# Mutations in a minibinder against phosphoglycerate kinase

Our target was a bacterial phosphoglycerate kinase: MPSGLSFGSFGTVINERKDILMGLDMYAFTTAEAVEADVDFTPKTATELAYWRKHPNLHGWMEQLYRAKGGEAECFNCVNVALTAEDIDRLEADIRADALPFTEGFFFGESDGSEVEDDLTFITNARAALADGKTVFYSSWW

We began with this 65-residue minibinder: QRKYSEEEIARKLKQFQAELKNGLKRMLIYLSENDELSEEEKRQELKEFLEYQDEMYVVFWEMVQ

Here is the predicted structure of the unmutated complex.
Amino acid sequence: MPSGLSFGSFGTVINERKDILMGLDMYAFTTAEAVEADVDFTPKTATELAYWRKHPNLHGWMEQLYRAKGGEAECFNCVNVALTAEDIDRLEADIRADALPFTEGFFFGESDGSEVEDDLTFITNARAALADGKTVFYSSWW
Amino acid sequence: QRKYSEEEIARKLKQFQAELKNGLKRMLIYLSENDELSEEEKRQELKEFLEYQDEMYVVFWEMVQ
């Protein structure tokens, strides 16, 4: 029996599941609810606007924003930060300049530039949501 | 000699453990919602996942030396 064939098939499935279950899930949401805080608010309803997985440099940019807005959660995990139109403009500039801050976590993966199209799609959709009077916010789960 | 201070290692360990805890939560949710695997297969999957997490402590330790 070829020694590598059956182990490779089984090991491949397990490794893919571990990659799915471990690490950084990232979300942008909209809500029509009145949100009066910049950070750590919890709307009752939200619509997913964007999803990323294992894009740590975007996550780091969002953490810098969270901290600048007074966020004090020990881990920047499962907490929300709102993005204004000015924040979106600055984020777009940083994306286009390849200037998202280098960020790492054990299972966060790597940002490798392949994310730019998705990032810019988010920018477009976030501007539309803000123009429609909705709140745009970022959240993560890791 | 060391890449990181003891304080930096403690912060990294705390983040690493938070990642492991959430990964295990996701695994338990996956298994609880899965209706294709037998109970024996679910136990085996969980055992292998926990062994993987244990192996990752060794990898973590080597990375912070």

The structures were computed rather than measured, so take every effect on binding as a prediction.

## Met56→Gln

Met56→Gln, in the binder's second helix, produced weaker predicted binding than the start. Methionine lay against the target's Phe106 and Phe107, while glutamine reached only Phe107, and binder Glu48 left target Phe10. Less cover for Phe106 may have been the cost. The start remained the running best.

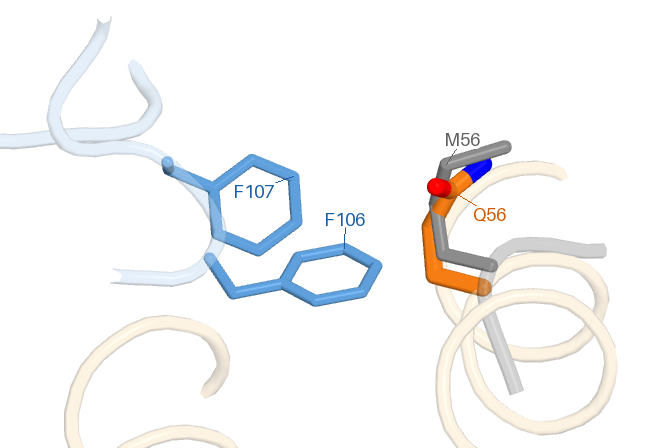
Met56→Gln, with the old side chain in gray, the new one in orange, and target Phe106 and Phe107 in blue. Dashes in these pictures mark polar contacts in a single prediction; a bond that most other predictions lack is treated as absent in the text.

## Lys14→Tyr

When the first helix acquired Lys14→Tyr, the modelled complex became less stable. Lysine had rested against target Glu74 and formed a salt bridge with it. Tyrosine touched neighbouring Cys75 instead, apparently a poor exchange for a charge pair.

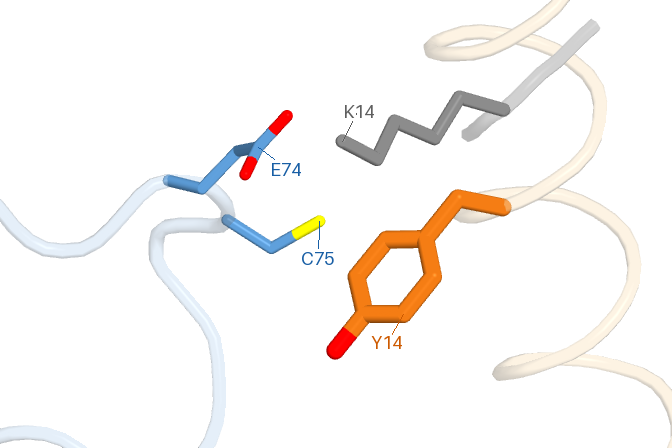
Lys14→Tyr beside target Glu74 and Cys75.

## Phe60→Ile

We compared the Phe60→Ile candidate with the running best, and its predicted binding was worse. Isoleucine still met target Phe106, but its second-helix neighbours Met56 and Val59 lost that ring, while binder Lys12 and Gln15 gained it. The smaller, branched side chain seemingly reorganized the packing for the worse.

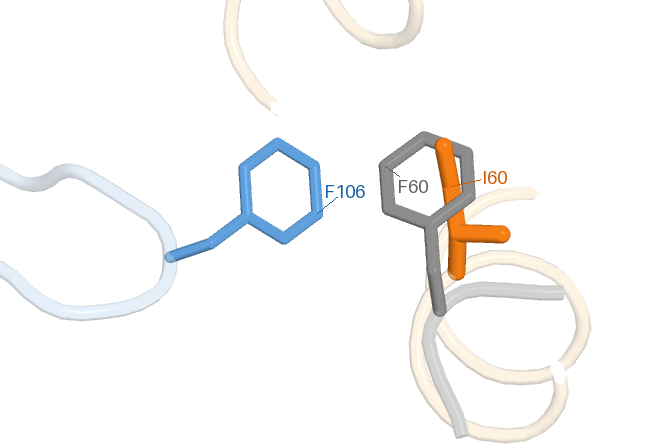
Phe60→Ile beside target Phe106.

## Tyr52→Met

With Tyr52→Met installed, the candidate was predicted to be an inferior binder. This second-helix tyrosine had leaned on Lys18, in a target helix. With methionine, the binder could not be placed reliably, so we could only suspect that a flexible chain supported Lys18 less well than a flat ring.

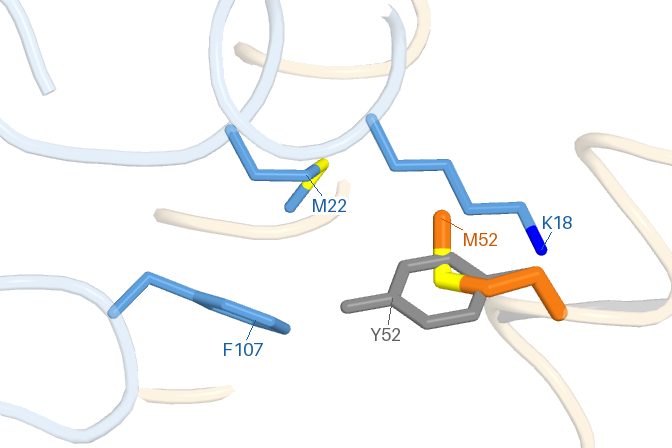
Tyr52→Met, laid onto the earlier design's pose, with target Lys18, Met22 and Phe107.

## Tyr52→Ile

We evaluated Tyr52→Ile, and this candidate was computed to bind far more weakly than the running best. The ring that met target Lys18 was gone, and no trustworthy arrangement of the complex emerged. Being hydrophobic was apparently not enough here.

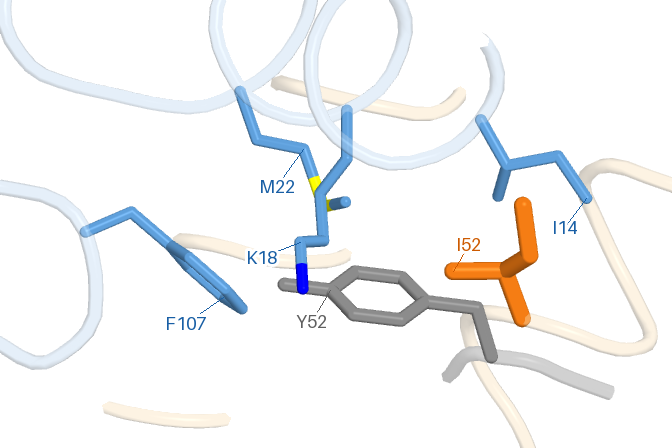
Tyr52→Ile with target Ile14, Lys18, Met22 and Phe107.

## Arg26→Lys

What Arg26→Lys produced was tighter predicted binding. From the first helix, lysine kept arginine's salt bridge to target Asp25, its contact with Leu21 and Trp141, and its hydrogen bonds to the Gly23 and Trp141 backbones, though not the one to Leu21. The target's like-charged Arg53 stayed close.

Perhaps the compact amine fitted better than arginine's broad guanidinium group, but the contacts showed no obvious gain. This candidate became the running best.

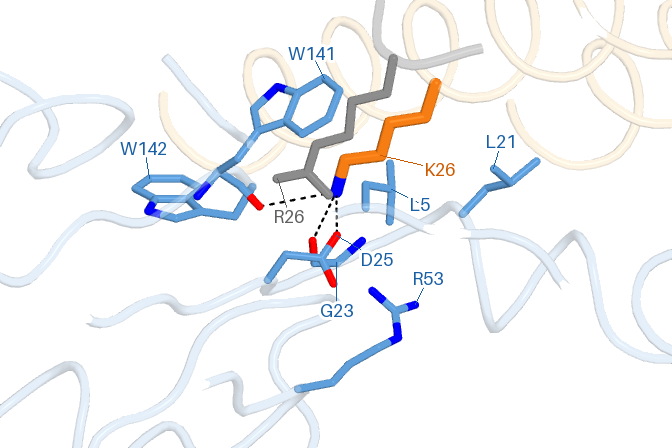
Arg26→Lys among target Leu21, Gly23, Asp25, Arg53 and Trp141.

## Glu45→Gln

Once that binder acquired Glu45→Gln, the complex was predicted to be less stable. Glutamate, on the second helix, had formed a salt bridge with target Arg17, whereas glutamine settled against Ile14. The side chains are similar in size, so the missing charge was the likely cause.

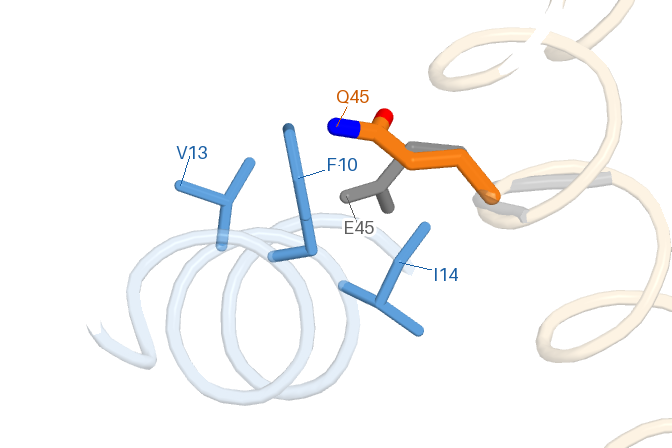
Glu45→Gln, with the old binder laid onto the new pose, near target Phe10, Val13 and Ile14.

## Tyr52→Gln

Set against the running best, the Tyr52→Gln candidate was judged far worse in predicted binding. Tyrosine had supported target Lys18, but glutamine left the binder's placement too uncertain to read contacts. A polar amide seemed no substitute for the ring either.

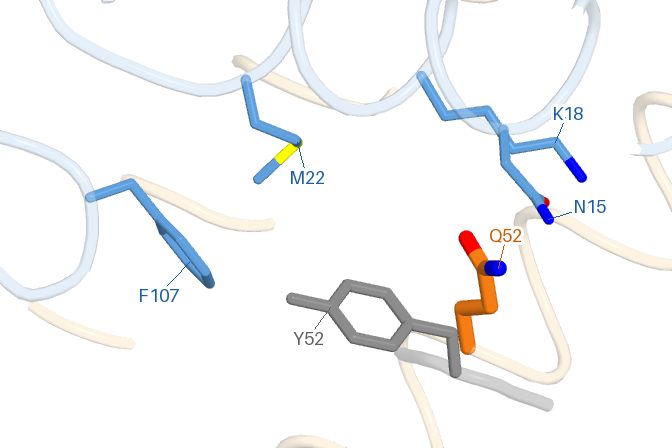
Tyr52→Gln with target Asn15, Lys18, Met22 and Phe107.

## Glu19→Asp

With Glu19→Asp in the first helix, the modelled binder proved inferior. Glutamate had hydrogen-bonded to the backbone of target Phe106 and Phe107 while nestling against Phe107, Phe108 and Trp142. Aspartate still touched Phe107 and Trp142 but lost the hydrogen bonds. It carried the same charge, so being one carbon shorter probably left the loop backbone out of reach.

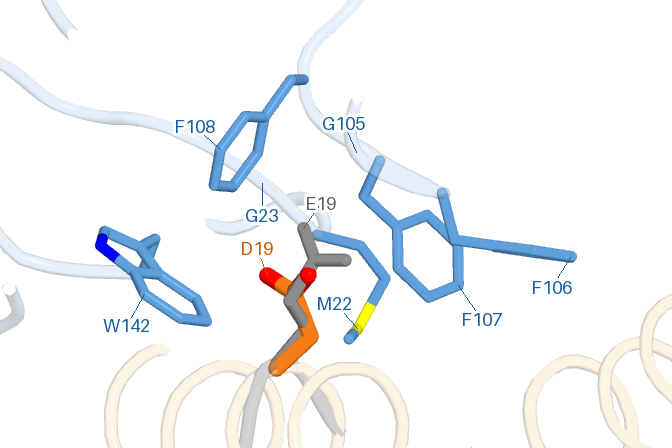
Glu19→Asp beside target Phe106, Phe107, Phe108 and Trp142.

## Glu19→Tyr

Next came Glu19→Tyr, which was predicted to bind far more weakly than the running best. No dependable model of the complex resulted. A bulky ring presumably could not replace a carboxylate bonded to the target's loop backbone.

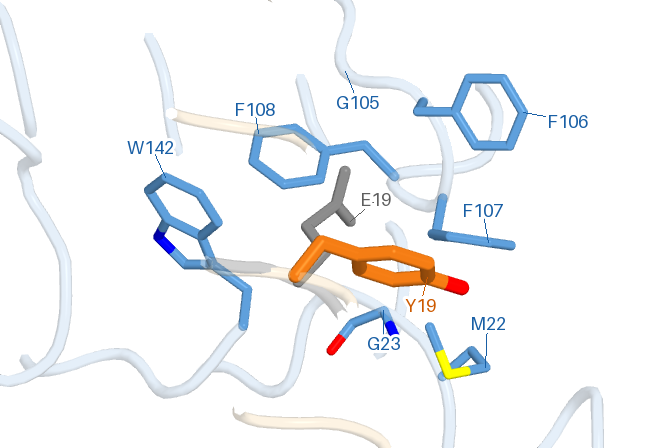
Glu19→Tyr, laid onto the earlier design's pose, with target Phe106, Phe107, Phe108 and Trp142.

## Val59→Ala

Val59→Ala, on the second helix, produced much weaker computed binding. Valine had pressed against target Phe106, which alanine only grazed, and binder Met56 lost that ring too. Binder Lys26 gained a hydrogen bond to the target's Leu21 backbone, and binder Ile29 reached target Trp141, but these apparently could not make up for uncovering Phe106.

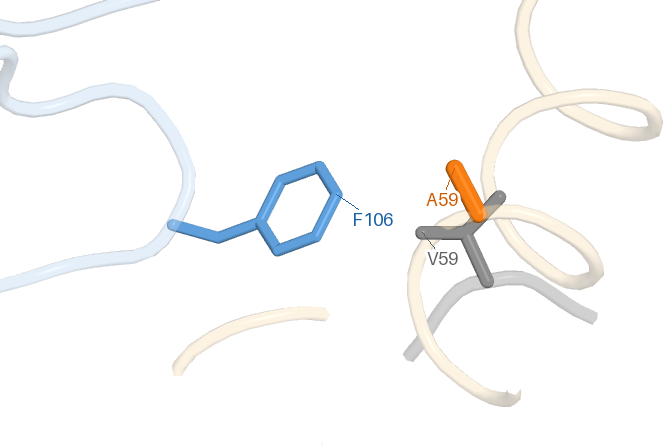
Val59→Ala beside target Phe106.

## Tyr57→Arg

When the binder took on Tyr57→Arg, the predicted complex became more stable. Neither side chain at this second-helix position touched the target consistently, so the contacts did not explain the gain. The mutation joined Lys26 in the running best.

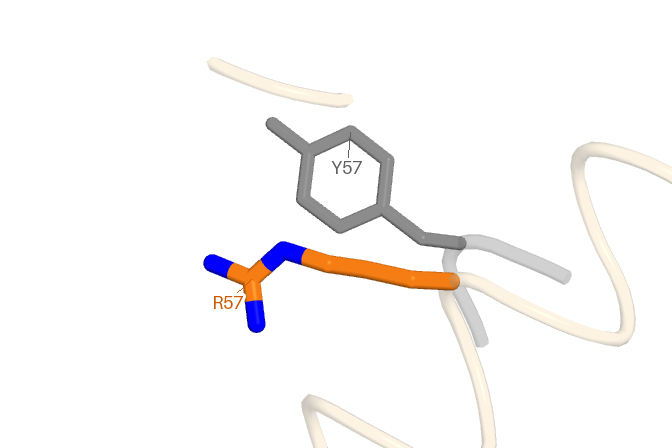
Tyr57→Arg, with no target residue close enough to be drawn.

## Met56→Gln

Met56→Gln was now compared with a running best carrying Lys26 and Arg57, and its predicted binding was better. This time glutamine kept methionine's contact with both target Phe106 and Phe107. On the binder's first helix, Lys12 gained a salt bridge to target Glu104, Ala18 met target Trp142, and Glu19 met target Gly105. Meanwhile, binder Lys14 and Gln15 let go of target Glu74 and Trp142, respectively.

The same mutation had thus gone both ways, perhaps because glutamine could reach Phe106 only in this later background. It was carried forward.

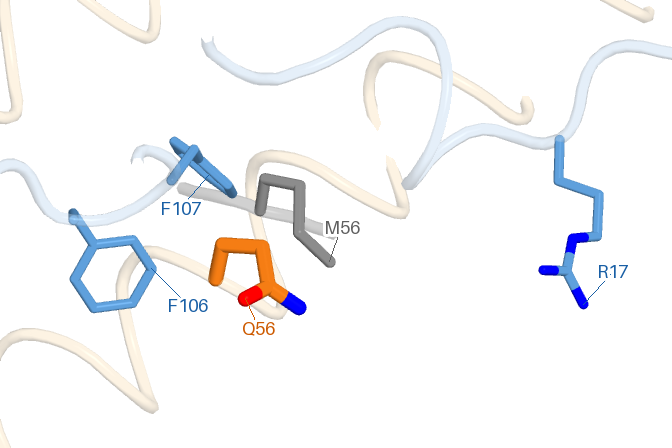
Met56→Gln with target Arg17, Phe106 and Phe107.

## Glu19→Gln

With Glu19→Gln installed, the candidate was predicted to be a far inferior binder. Glutamine kept the hydrogen bond to the target's Phe106 backbone but lost the one to Phe107, along with contact to Gly105 and Phe108. Binder Leu20 also left target Phe107. A carboxylate accepts hydrogen bonds through both oxygens, and turning one into a donor probably spoiled the match.

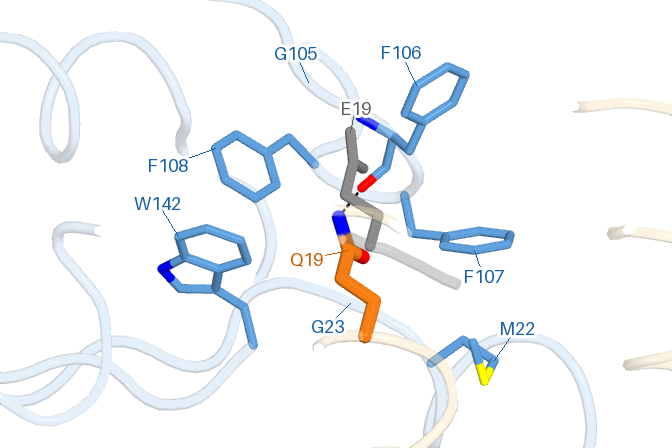
Glu19→Gln beside target Gly105, Phe106, Phe107, Phe108 and Trp142.

## Lys26→Val

We evaluated Lys26→Val, and its modelled binding was far weaker than that of the running best. There, lysine paired with target Asp25 and hydrogen-bonded to the backbones of Leu21, Gly23 and Trp141. Short, nonpolar valine merely touched Trp141, so losing that polar network was the likely cause.

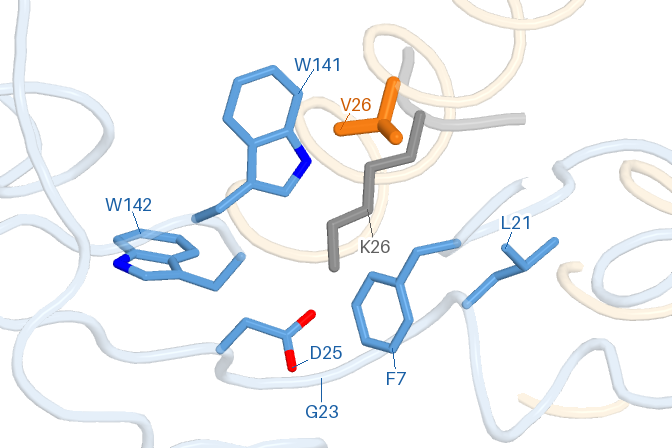
Lys26→Val among target Leu21, Gly23, Asp25, Trp141 and Trp142.

## Phe16→Leu

What Phe16→Leu produced was weaker predicted binding. This first-helix ring had spanned target Phe106 and Phe107, whereas leucine met only Phe106. The larger aromatic surface seemed necessary to reach both.

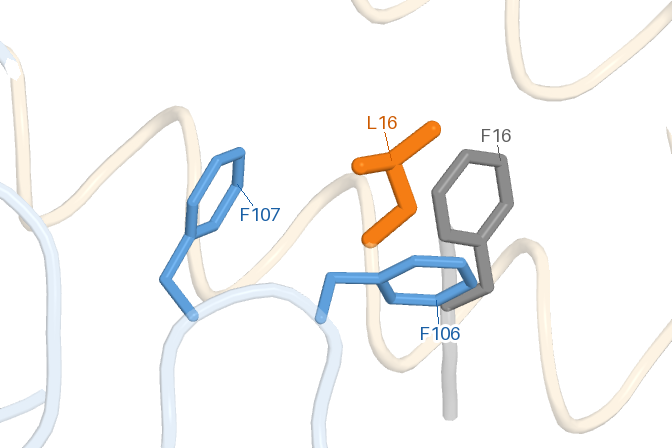
Phe16→Leu beside target Phe106 and Phe107.

## Gln56→Ala

Once the binder acquired Gln56→Ala, the computed complex was much less stable. Alanine still touched target Phe106 and Phe107 and even added Phe10, but the binder sat differently. Its Met63 lost target Phe106, and its Lys26 lost the bond to the target's Leu21 backbone. Closing the gap left by a tiny side chain may have disturbed the wider fit.

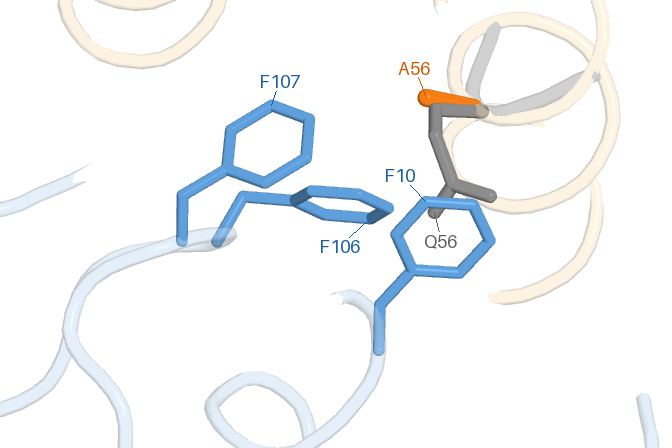
Gln56→Ala, with the old binder laid onto the new pose, near target Phe10, Phe106 and Phe107.

## Arg26→Lys, Met56→Gln and Tyr57→Arg together

The best candidate overall carried these three mutations and was predicted to bind far better than the start: QRKYSEEEIARKLKQFQAELKNGLKKMLIYLSENDELSEEEKRQELKEFLEYQDEQRVVFWEMVQ

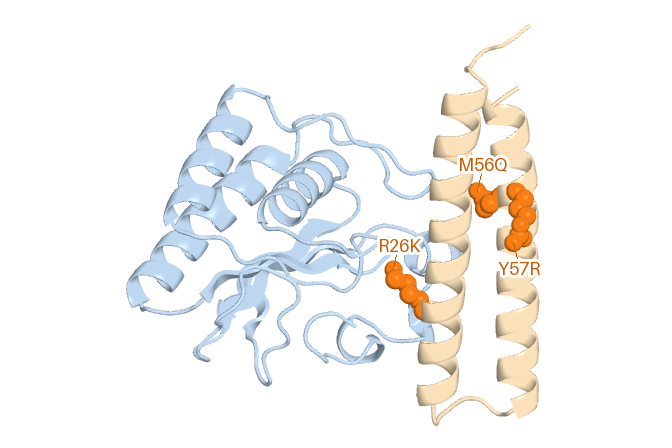
The whole final complex, with the target in pale blue, the binder in pale orange, and the side chains that differ from the start as orange spheres.

So what did this target want from a binder? On the first helix, the predictions favored precise polar anchors. Position 19 needed glutamate, apparently for both its reach and its carboxylate, to bond to the target's Phe106 and Phe107 backbone. Position 26 did best with lysine, facing target Asp25 and the nearby backbone.

They also favored a close wrap around the rings of target Phe106 and Phe107, supplied by binder Phe16, Leu20, Gln56, Val59, Phe60 and Met63. Phenylalanine beat the smaller alternatives at 16 and 60, and alanine was very costly at 56 and 59. Whether methionine or glutamine suited 56 depended on the rest of the binder.

On the second helix, they favored tyrosine at 52, against target Lys18 and Met22, and a negative charge at 45, which paired with target Lys18 in the final model. Arginine was preferred to tyrosine at 57, with no contact to explain why.

The changes to avoid, by these predictions, were shortening or neutralizing the anchors at 19 and 26 so that their bonds fell away, replacing the ring at 52, giving up a salt bridge for a simple touch, and thinning the cover over the target's Phe106 and Phe107.